Target: DUF4391 domain-containing protein from Peptoniphilus coxii

Target sequence: MFNLPKGTEIKPPKIIYKKHIYEKFKDQFTGKKRENFDEDISRVTLTHELSERSLHLPKTEEVPAIFVAQIDLKTRDYREENIIFLSKLFGQKMLLVLAFEGKYKPALYEEKLLSGEWQGEEDIDLELRGLDLKSLWENLARAIGEIIIEEGKTLQEQIQREEEKEKLKMQIRSLEKRAQREKQSKKKLELFREIKKYKKELEEM

Starting nanobody (VHH), numbered sequentially along the chain: QVQLQESGGGLVQAGGSLRLSCAASGSTVSDYDITWYRQAPGKQREWVATMLESGRIQYASSVEGRFTLSRDNAKNTVYLQMNSLKPEDTAVYYCNLLVLLTDYWGQGTQVTVSS

Backbone model:
């Protein structure tokens, strides 16, 4: 299942019932939040445990275990906040496999939600690499998020840097659209100067 | 605080029967999936049977037709009726209840089937 070692499988797979989630976290499921969660999430099934026992890899303080859960979705257009909530559900490292209409997508949270592409069941390959559970987790995050870590940075630092770059790129695009629509020559020039400044800043990042 | 206690194990001749009990406190057994596992010395823990919260029952192929799960909600207890016992059924039997990511286990009860 998901090309994971059979020794990591939880037999039988265990349903995490939504009613128990709502009861334990009722302060977070007020107003429309419960309705939104019910609209997006059909079933949460705990399928694998990636641990020192199951993989014979040393656990670490930061990553004592990794739990794998299949998330059966009711819609392709789910709200990311619901997936982020499930990623953090128990203060454990959670590898999620989103499922919709026979397609699957891996996801995990590390500074932000990282997700792969929709694939057929047989195409899912959660290749486990690392000499301990921390490096295993980091390699999963790098693969799913397609992240290249610059020398001297942690995974978390690299993700934060990519977020800052993306925000700057979005600012540049917003200014470019404004400049295209601006009819006053002086204001248009000011926008181009600001764009040039931000593009230089992005380049130096 | 959820607690599980198994009972009903013992020594029995091949072909005999035993009924194991899993009594729960701190939770209601009908609100959760209750699973029986067994572990023989030197072997990995093996799934035996599960009663889903809905009341639907699943059995491992090695015990299907010989073992039967039932539930008594008034006693907050799940029973594993074991018939036509074989020496291969010799193990410590555990009941298990999962609340979100927390597994609750009983202490186990020994079943020994002599040939």
């Amino acid at each position: 299942m998901f090309n994971l070692p059979k020794g990591t499988e939880i037999k039988p797979p265990k349903i995490i019932y939504k009613k128990h989630i709502y009861e334990k976290f009722k302060d977070q499921f007020t107003g429309k939040k419960r309705e939104n969660f019910d609209e997006d999430i059909s079933r949460v099934t705990l399928t694998h445990e990636l641990s020192e026992r199951s993989l014979h890899l040393p656990k670490t303080e930061e990553v004592p275990a990794i739990f794998v859960a299949q998330i059966d979705l009711k819609t392709r257009d789910y709200r990311e906040e619901n997936i982020i909530f499930l990623s953090k559900l128990f203060g454990q490292k959670m590898l999620l496999v989103l499922a919709f209409e026979g397609k699957y997508k891996p996801a995990l949270y590390e500074e932000k939600l990282l997700s792969g592409e929709w694939q057929g069941e047989e195409d899912i390959d959660l290749e486990l690499r690392g000499l301990d559970l921390k490096s295993l987790w980091e390699n999963l995050a790098r693969a799913i998020g397609e992240i290249i870590i610059e020398e001297g940075k942690t995974l978390q630092e690299q993700i934060q840097r990519e977020e800052e770059k993306e925000k700057l790129k979005m600012q540049i695009r917003s200014l470019e659209k404004r400049a295209q629509r601006e009819k006053q020559s002086k204001k248009k020039l000011e926008l181009f100067r600001e764009i040039k400044k931000y593009k230089k800043e992005l380049e130096e990042m | 605080q959820v607690q599980l206690q198994e009972s009903g194990g013992g020594l029995v001749q091949a072909g005999g029967s035993l009924r194991l009990s899993c009594a729960a406190s701190g939770s209601t057994v009908s609100d959760y999936d209750i699973t029986w596992y067994r572990q023989a010395p030197g072997k990995q823990r093996e799934w035996v049977a599960t009663m889903l919260e809905s009341g639907r029952i699943q059995y491992a192929s090695s015990v299907e037709g010989r073992f039967t799960l039932s539930r008594d909600n008034a006693k907050n207890t799940v029973y594993l009726q074991m018939n036509s016992l074989k020496p291969e059924d010799t193990a410590v039997y555990y009941c298990n209840l999962l609340v979100l990511l927390t597994d609750y286990w009983g202490q186990g009860t020994q079943v020994t089937v002599s040939s």

All structures and binding effects described here come from computation rather than measurement.

## Trial 1: Y32N, T35W and L100M

The starting nanobody serves as the first working design. Its CDR1 residue Tyr32 rests against target His20, while Thr35 only grazes target Pro12. Leu100, in CDR3, lies against His20, Ile21 and Lys24 of a target helix and against Phe90 of a loop. Benchmarked against the working design, the Y32N/T35W/L100M variant ranks far lower for predicted binding and is set aside.

Asn32 hydrogen-bonds to His20, Trp35 meets Pro12 and Lys14, and Met100 extends its reach to Phe25 and Leu89. However, binder Tyr37 loses its hydrogen bond to target Lys14. That loss, or the removal of the Tyr32 ring, may outweigh the added contacts, but the three effects cannot be separated.

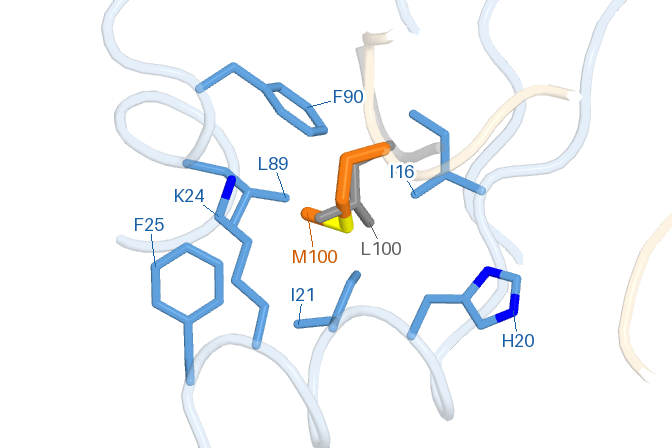
L100M is shown near target His20, Ile21, Lys24 and Phe90, with the old side chain in gray, the new one in orange and target residues in blue. Only one of the repeated predictions is pictured each time, with dashes for its possible hydrogen bonds; the discussion ignores those that don't recur across predictions.

## Trial 2: N96L

Binder Asn96, in CDR3, hydrogen-bonds to Lys14 in a target loop. Our model estimates that N96L greatly diminishes binding, and the mutation is dropped.

The variant has no reliably predicted binding geometry. Leucine is similar in size to asparagine but cannot accept a hydrogen bond, so it probably leaves the charged end of Lys14 beside a nonpolar group.

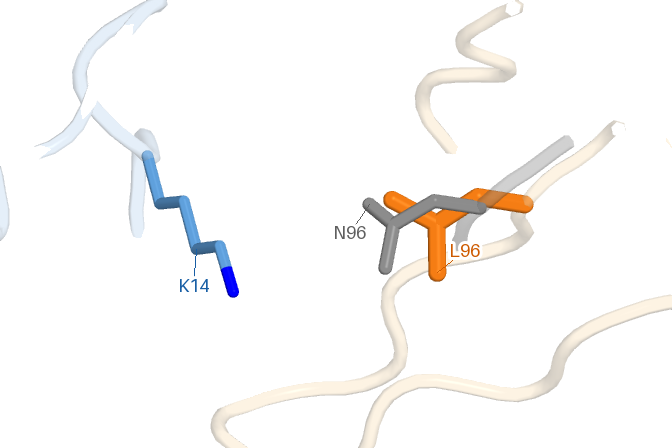
N96L is shown with target Lys14.

## Trial 3: Y32R

This mutation alone replaces the CDR1 tyrosine that leans on target His20. Y32R is predicted to make the nanobody bind the target much worse, so Tyr32 stays.

Arg32 still touches His20 and adds a hydrogen bond to it, so the contacts alone do not explain the drop. A flexible cation may be a poor substitute for an aromatic ring on this lysine-rich surface.

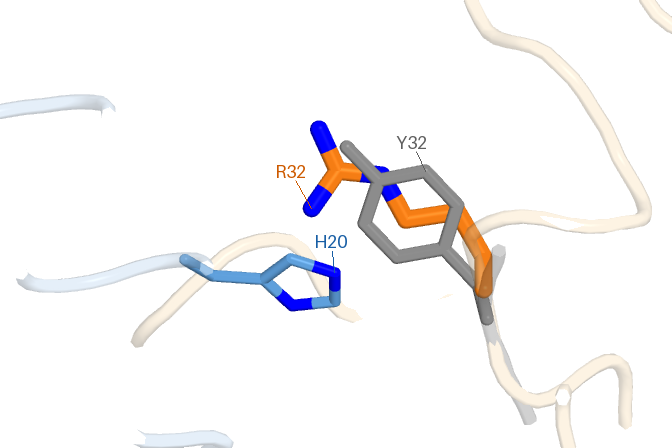
Y32R is shown with target His20.

## Trial 4: L98W

Binder Leu98, in CDR3, lies against target Lys14. Our calculations indicate that L98W is roughly neutral toward complex formation, and the working design is unchanged.

Trp98 keeps the Lys14 contact and reaches Leu46 on a target strand, while binder Leu101 loses touch with target Gln92. The site evidently has room for a large ring, although the gain and the loss may cancel.

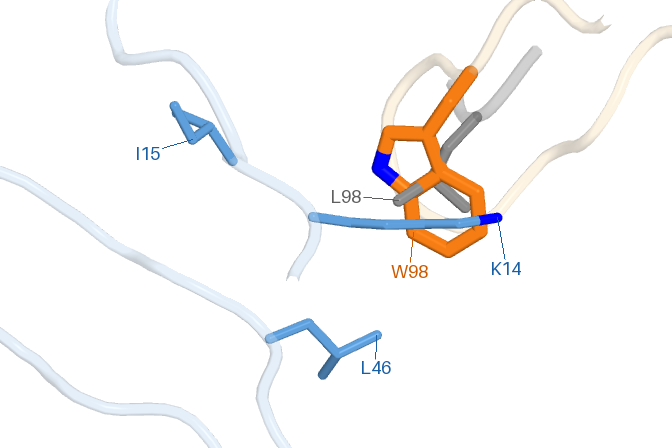
L98W is shown with target Lys14, Ile15 and Leu46.

## Trial 5: L98E

The same leucine beside target Lys14 now becomes an acidic residue. Compared with the working design, the L98E variant ranks far lower for predicted binding and is discarded.

The model cannot place this variant with confidence. Although glutamate might seem a natural partner for lysine, position 98 probably needs to cover the hydrocarbon stem of Lys14, where a partly buried charge would be costly.

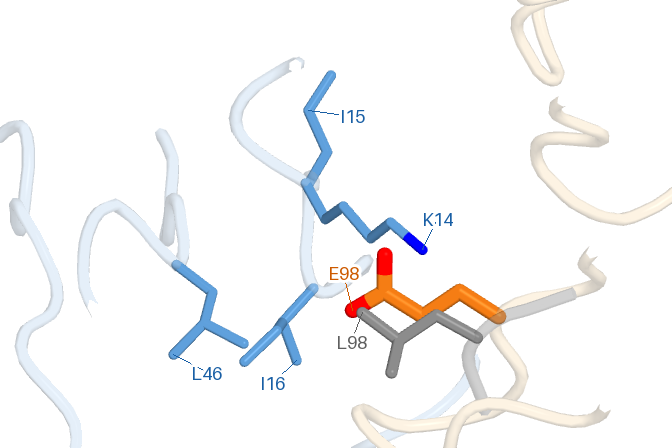
L98E, overlaid on the earlier design's pose, is shown with target Lys14, Ile15, Ile16 and Leu46.

## Trial 6: D31V

Binder Asp31, in CDR1, forms a backbone hydrogen bond with target His20. Our model estimates that D31V sharply reduces binding, and Asp31 is retained.

No dependable pose emerges. A backbone bond could in principle survive the substitution, which suggests that the side chain also matters. Valine removes a negative charge near target Lys19, and its branching may alter the loop's shape.

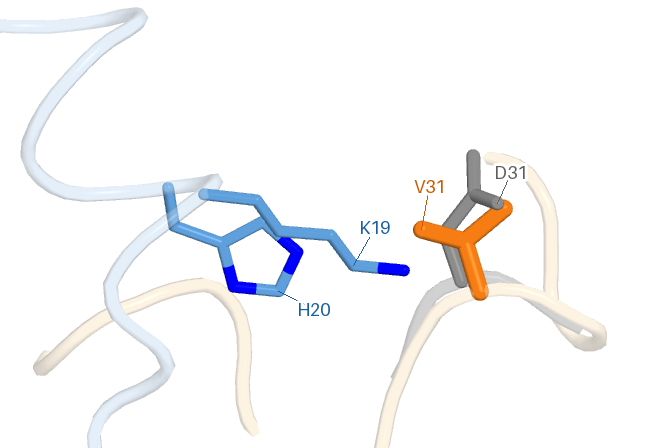
D31V, overlaid on the earlier design's pose, is shown with target Lys19 and His20.

## Trial 7: D33M

Binder Asp33, in CDR1, both touches and hydrogen-bonds to Tyr17 in a target loop. The prediction for D33M is that the nanobody binds far worse, and the mutation is rejected.

The variant's position on the target is uncertain. Methionine could offer nonpolar contact to the tyrosine, but it is longer and a poor hydrogen-bond partner, so loss of the short polar link is a likely cause.

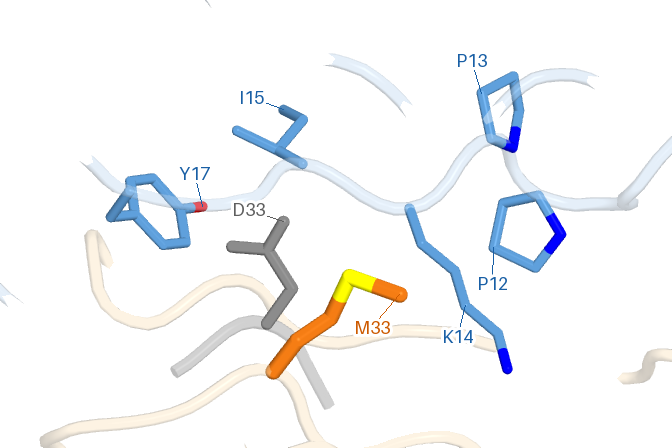
D33M is shown with target Pro12, Lys14, Ile15 and Tyr17.

## Trial 8: D31E

Here the aspartate that bonds through the backbone to target His20 is lengthened by one methylene group. Our calculations indicate that D31E has little effect on complex formation, so the working design keeps Asp31.

Glu31 preserves the backbone hydrogen bond. Together with the valine result, this suggests that an acidic or polar side chain matters more here than its exact length.

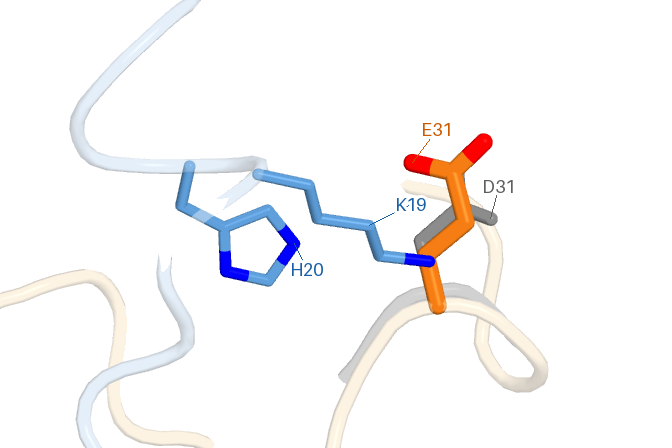
D31E is shown with target Lys19 and His20.

## Trial 9: D103T

Binder Asp103, in CDR3, forms a salt bridge with target Lys14. Set against the working design, the D103T variant ranks much lower for predicted binding and is not kept.

The model finds no convincing arrangement for the complex, and threonine cannot supply the lost charge. As with N96L, removing a polar partner of Lys14 is costly, which points to this lysine as an anchor for the interface.

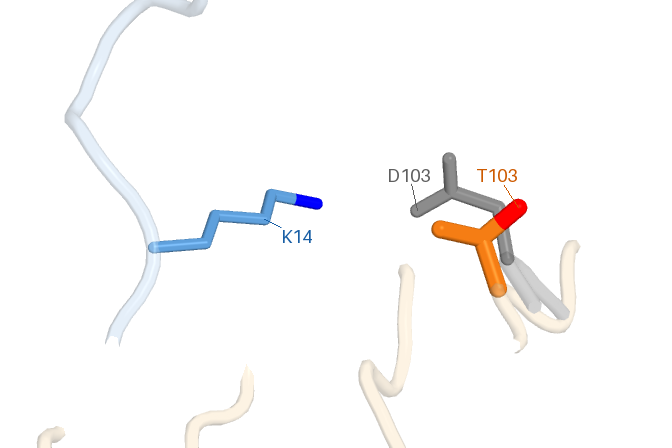
D103T, overlaid on the earlier design's pose, is shown with target Lys14.

## Trial 10: E53D, L98I and L100F

Binder Glu53, in CDR2, touches target Tyr17 and forms a salt bridge with Lys19. Leu98 adjoins target Lys14, and Leu100 sits against His20, Ile21, Lys24 and Phe90. Our model estimates that E53D, L98I and L100F together greatly weaken binding, and none is adopted.

No pose can be trusted for this variant. Each mutation preserves charge or hydrophobicity while changing shape, so a shorter acid, a shifted branch or a bulkier ring could each be responsible.

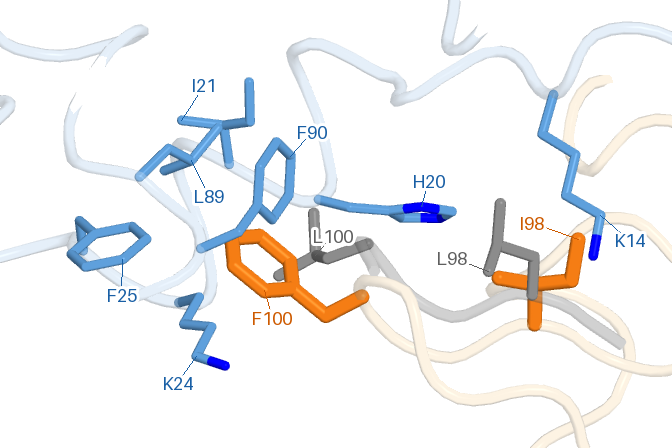
L100F and L98I are shown with target Lys14, His20, Ile21, Lys24 and Phe90.

## Trial 11: Y32G

This mutation removes the binder's Tyr32 side chain, which lies against target His20. Y32G is expected to make the nanobody bind much worse, and the tyrosine remains.

The predicted docking becomes unreliable. Glycine offers His20 no side-chain surface and may also loosen CDR1. Since arginine fares poorly too, the tyrosine ring probably contributes something that size or hydrogen bonding alone does not.

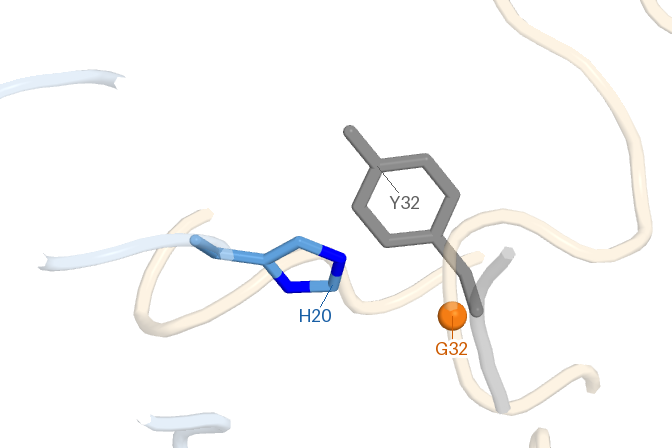
Y32G, overlaid on the earlier design's pose, is shown with target His20.

## Trial 12: D31V, L98D and L101V

Binder Asp31 has a backbone bond to target His20, and Leu98 contacts Lys14. Leu101, in CDR3, touches target Leu46, Phe90 and Gln92. Our calculations indicate that D31V, L98D and L101V together strongly disfavor complex formation, and the set is dropped.

The model does not settle on a binding mode. D31V is damaging alone, and Asp98 resembles the unfavorable Glu98, so the result says little about the shorter valine at 101.

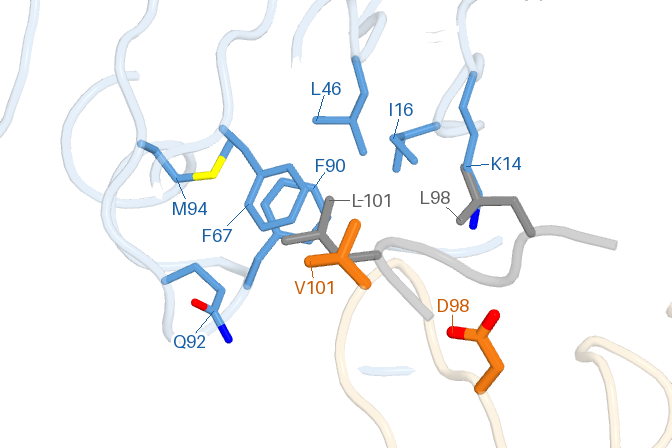
L101V and L98D are shown with target Lys14, Leu46, Phe90 and Gln92.

## Trial 13: Y32S, L98E and D103Y

Binder Tyr32 contacts target His20, while Leu98 and Asp103 engage Lys14 through nonpolar contact and a salt bridge, respectively. Relative to the working design, the Y32S/L98E/D103Y variant ranks far lower for predicted binding, leaving the starting sequence in place.

Its pose is again uncertain. L98E alone is enough for a large drop, and the other mutations remove side chains that earlier trials suggest are important. Moving the acid from 103 to 98 gives no sign of compensation in this combination.

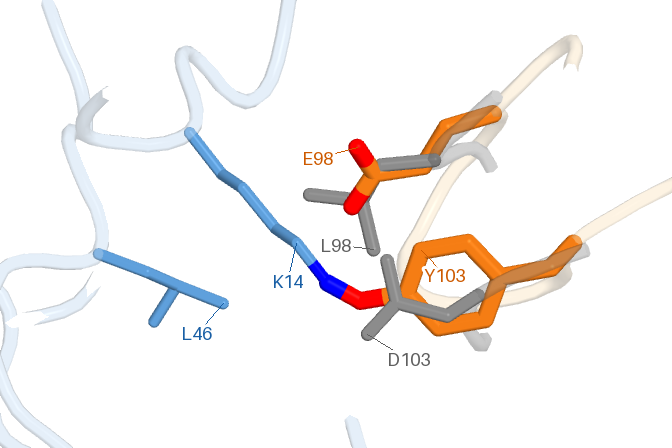
L98E and D103Y are shown with target Lys14 and Leu46.

## Trial 14: L98F

Leu98, still the binder's nonpolar contact with target Lys14, is changed to phenylalanine. Our model estimates that L98F boosts binding, and this variant becomes the working design.

Phe98 touches both Lys14 and Leu46. Binder Val99 gains contact with target His20, while Leu101 loses its contact with Gln92. Tryptophan also reaches Leu46 without a net benefit, so that contact is not the whole explanation. The smaller, wholly nonpolar ring may fit better and let the neighboring CDR3 residues settle against the helix.

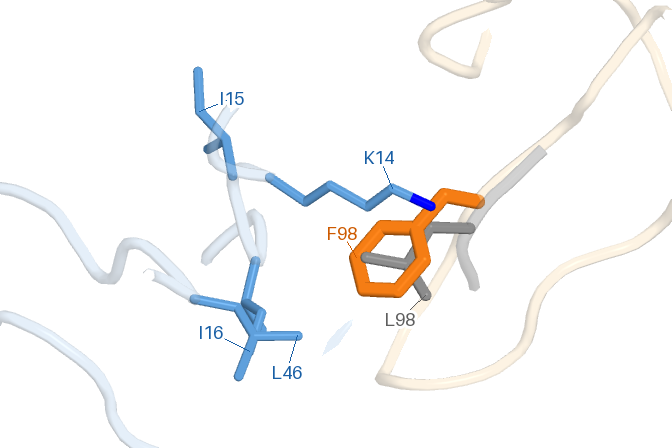
L98F is shown with target Lys14, Ile15, Ile16 and Leu46.

## Trial 15: E53Q, R56S and L101M

In the working design, Glu53 touches target Tyr17 and pairs with the charge of Lys19. Arg56, also in CDR2, has no persistent target contact, and Leu101 meets target Leu46 and Phe90. Together, E53Q, R56S and L101M are predicted to make the nanobody bind better, and all three join Phe98 in the working design.

Gln53 stays against Tyr17 and replaces the salt bridge with a hydrogen bond to Lys19. Ser56 likewise makes no lasting contact. Met101 keeps Leu46 and Phe90 and also reaches Ile16 and Phe67. Its flexible chain may fill this hydrophobic patch more completely, and losing Arg56 may reduce repulsion from the target's lysines, but no mutation is tested separately.

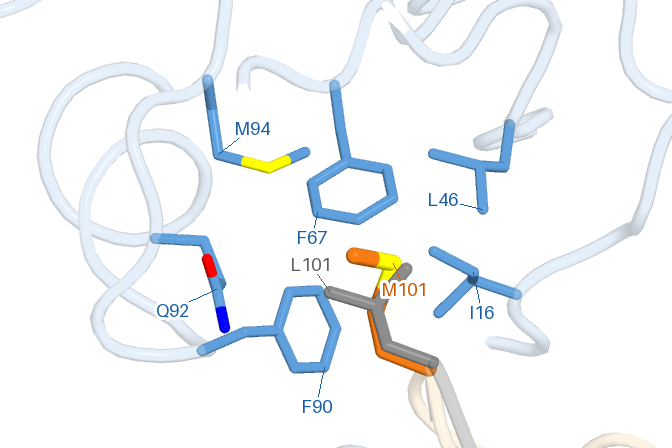
L101M is shown with target Ile16, Leu46, Phe67 and Phe90.

## Trial 16: T35Q, F98L and L100Q

Binder Thr35 now rests on target Pro12, and Phe98 contacts Lys14, Ile16 and Leu46. Leu100 remains against His20, Ile21, Lys24 and Phe90. Our calculations indicate that T35Q, F98L and L100Q together weigh heavily against complex formation, and the working design stands.

The complex cannot be modelled with confidence. F98L undoes an earlier gain, while the glutamines put polar amides against largely nonpolar surfaces. Any of these changes may contribute.

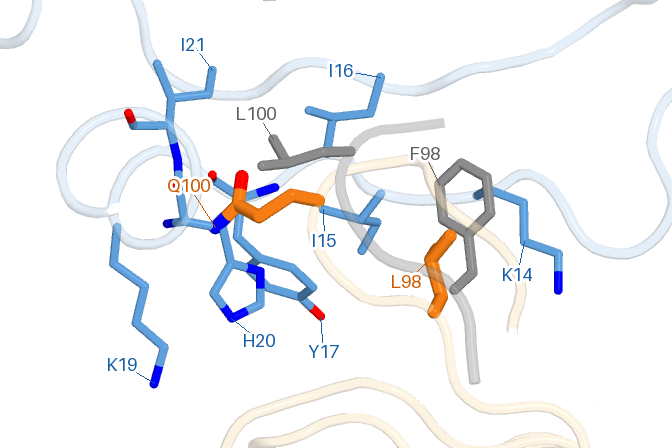
L100Q and F98L, overlaid on the earlier design's pose, are shown with target Lys14, Ile16, His20 and Ile21.

## Trial 17: L52V, Q53E and L100N

Binder Leu52, in CDR2, only brushes target Ile15 and Tyr17. Gln53 touches Tyr17 and hydrogen-bonds to Lys19, and Leu100 spans the target helix and Phe90. Benchmarked against the working design, the L52V/Q53E/L100N variant ranks far lower for predicted binding and is set aside.

Val52 skims Tyr17 and Glu53 restores its salt bridge to Lys19, but Asn100 retains only a faint contact with Lys24. Elsewhere, binder Asp31 loses a salt bridge to Lys19 that is present in the working design, and Tyr37 and Asn96 both lose their hydrogen bonds to Lys14. Losing the hydrophobic contact at 100 plausibly unsettles the wider interface, although its effect is not isolated.

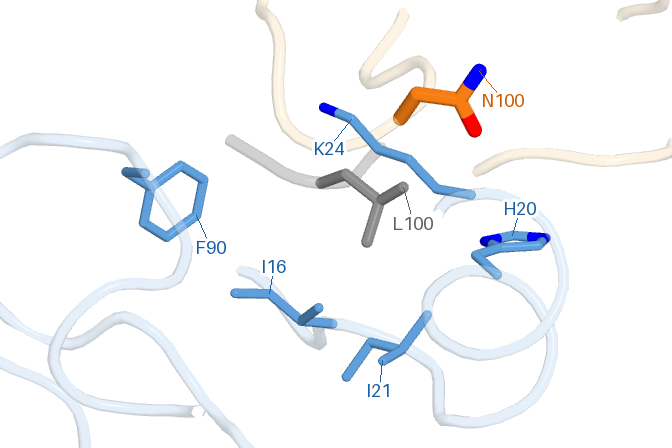
L100N is shown with target His20, Ile21, Lys24 and Phe90.

## Trial 18: V99Y

Binder Val99, in CDR3, has touched target His20 since the introduction of Phe98. Our model estimates that V99Y enhances binding, and the mutation is carried forward.

Tyr99 contacts the same histidine and gains no new partner. Its broad ring may cover His20 better than valine does, but the contacts alone do not establish the reason.

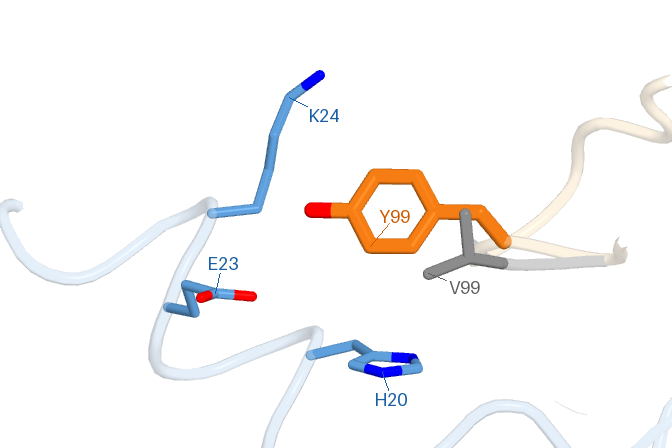
V99Y is shown with target His20, Glu23 and Lys24.

## Resulting design

The best design carries E53Q, R56S, L98F, V99Y and L101M. It ranks far above the starting nanobody for predicted binding, and its interface is modelled with confidence.

Final sequence: QVQLQESGGGLVQAGGSLRLSCAASGSTVSDYDITWYRQAPGKQREWVATMLQSGSIQYASSVEGRFTLSRDNAKNTVYLQMNSLKPEDTAVYYCNLFYLMTDYWGQGTQVTVSS

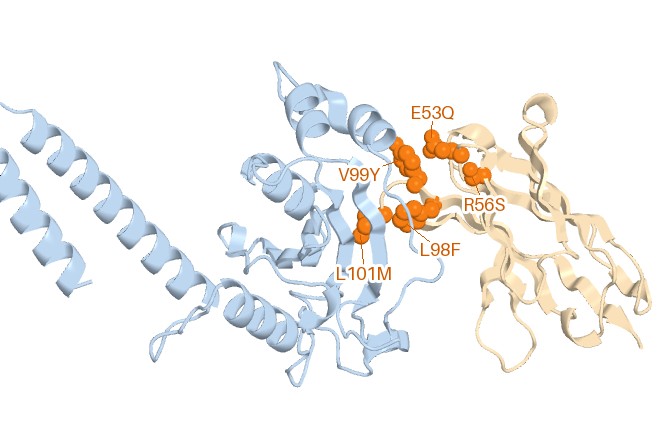
The whole final complex is shown with the target in pale blue, the binder in pale orange and the side chains that differ from the start as orange spheres.

The predictions favor a binder that surrounds target Lys14 with both polar and nonpolar partners. Binder Tyr37 and Asn96 supply hydrogen bonds, Asp103 supplies the countercharge, and Phe98 lies alongside the lysine while reaching Ile15, Ile16 and Leu46. Framework residues Tyr37 and Trp47 also cover target Pro12, with Tyr37 bonding to the backbone of Lys11.

Around target His20, the predictions favor tyrosines at binder positions 32 and 99 and an acidic residue at 31, where Asp31 also pairs with Lys19. Target Tyr17 is served by a hydrogen bond from Asp33 and by contact with Gln53. The hydrophobic surface suits leucine at 100, against Ile21 and Phe90, and methionine at 101, against Ile16, Leu46, Phe67, Phe90 and Met94. The evidence for positions 53, 100 and 101 comes only from combined mutations.

The predictions argue against removing the polar partners of Lys14 or Tyr17, replacing Tyr32, or placing valine at 31 or an acid at 98. More tentatively, they also disfavor polar residues at 100. An added hydrogen bond or a larger side chain does not by itself improve predicted binding, and the gains come in variants that keep the polar anchors while refining the nonpolar fit of CDR3.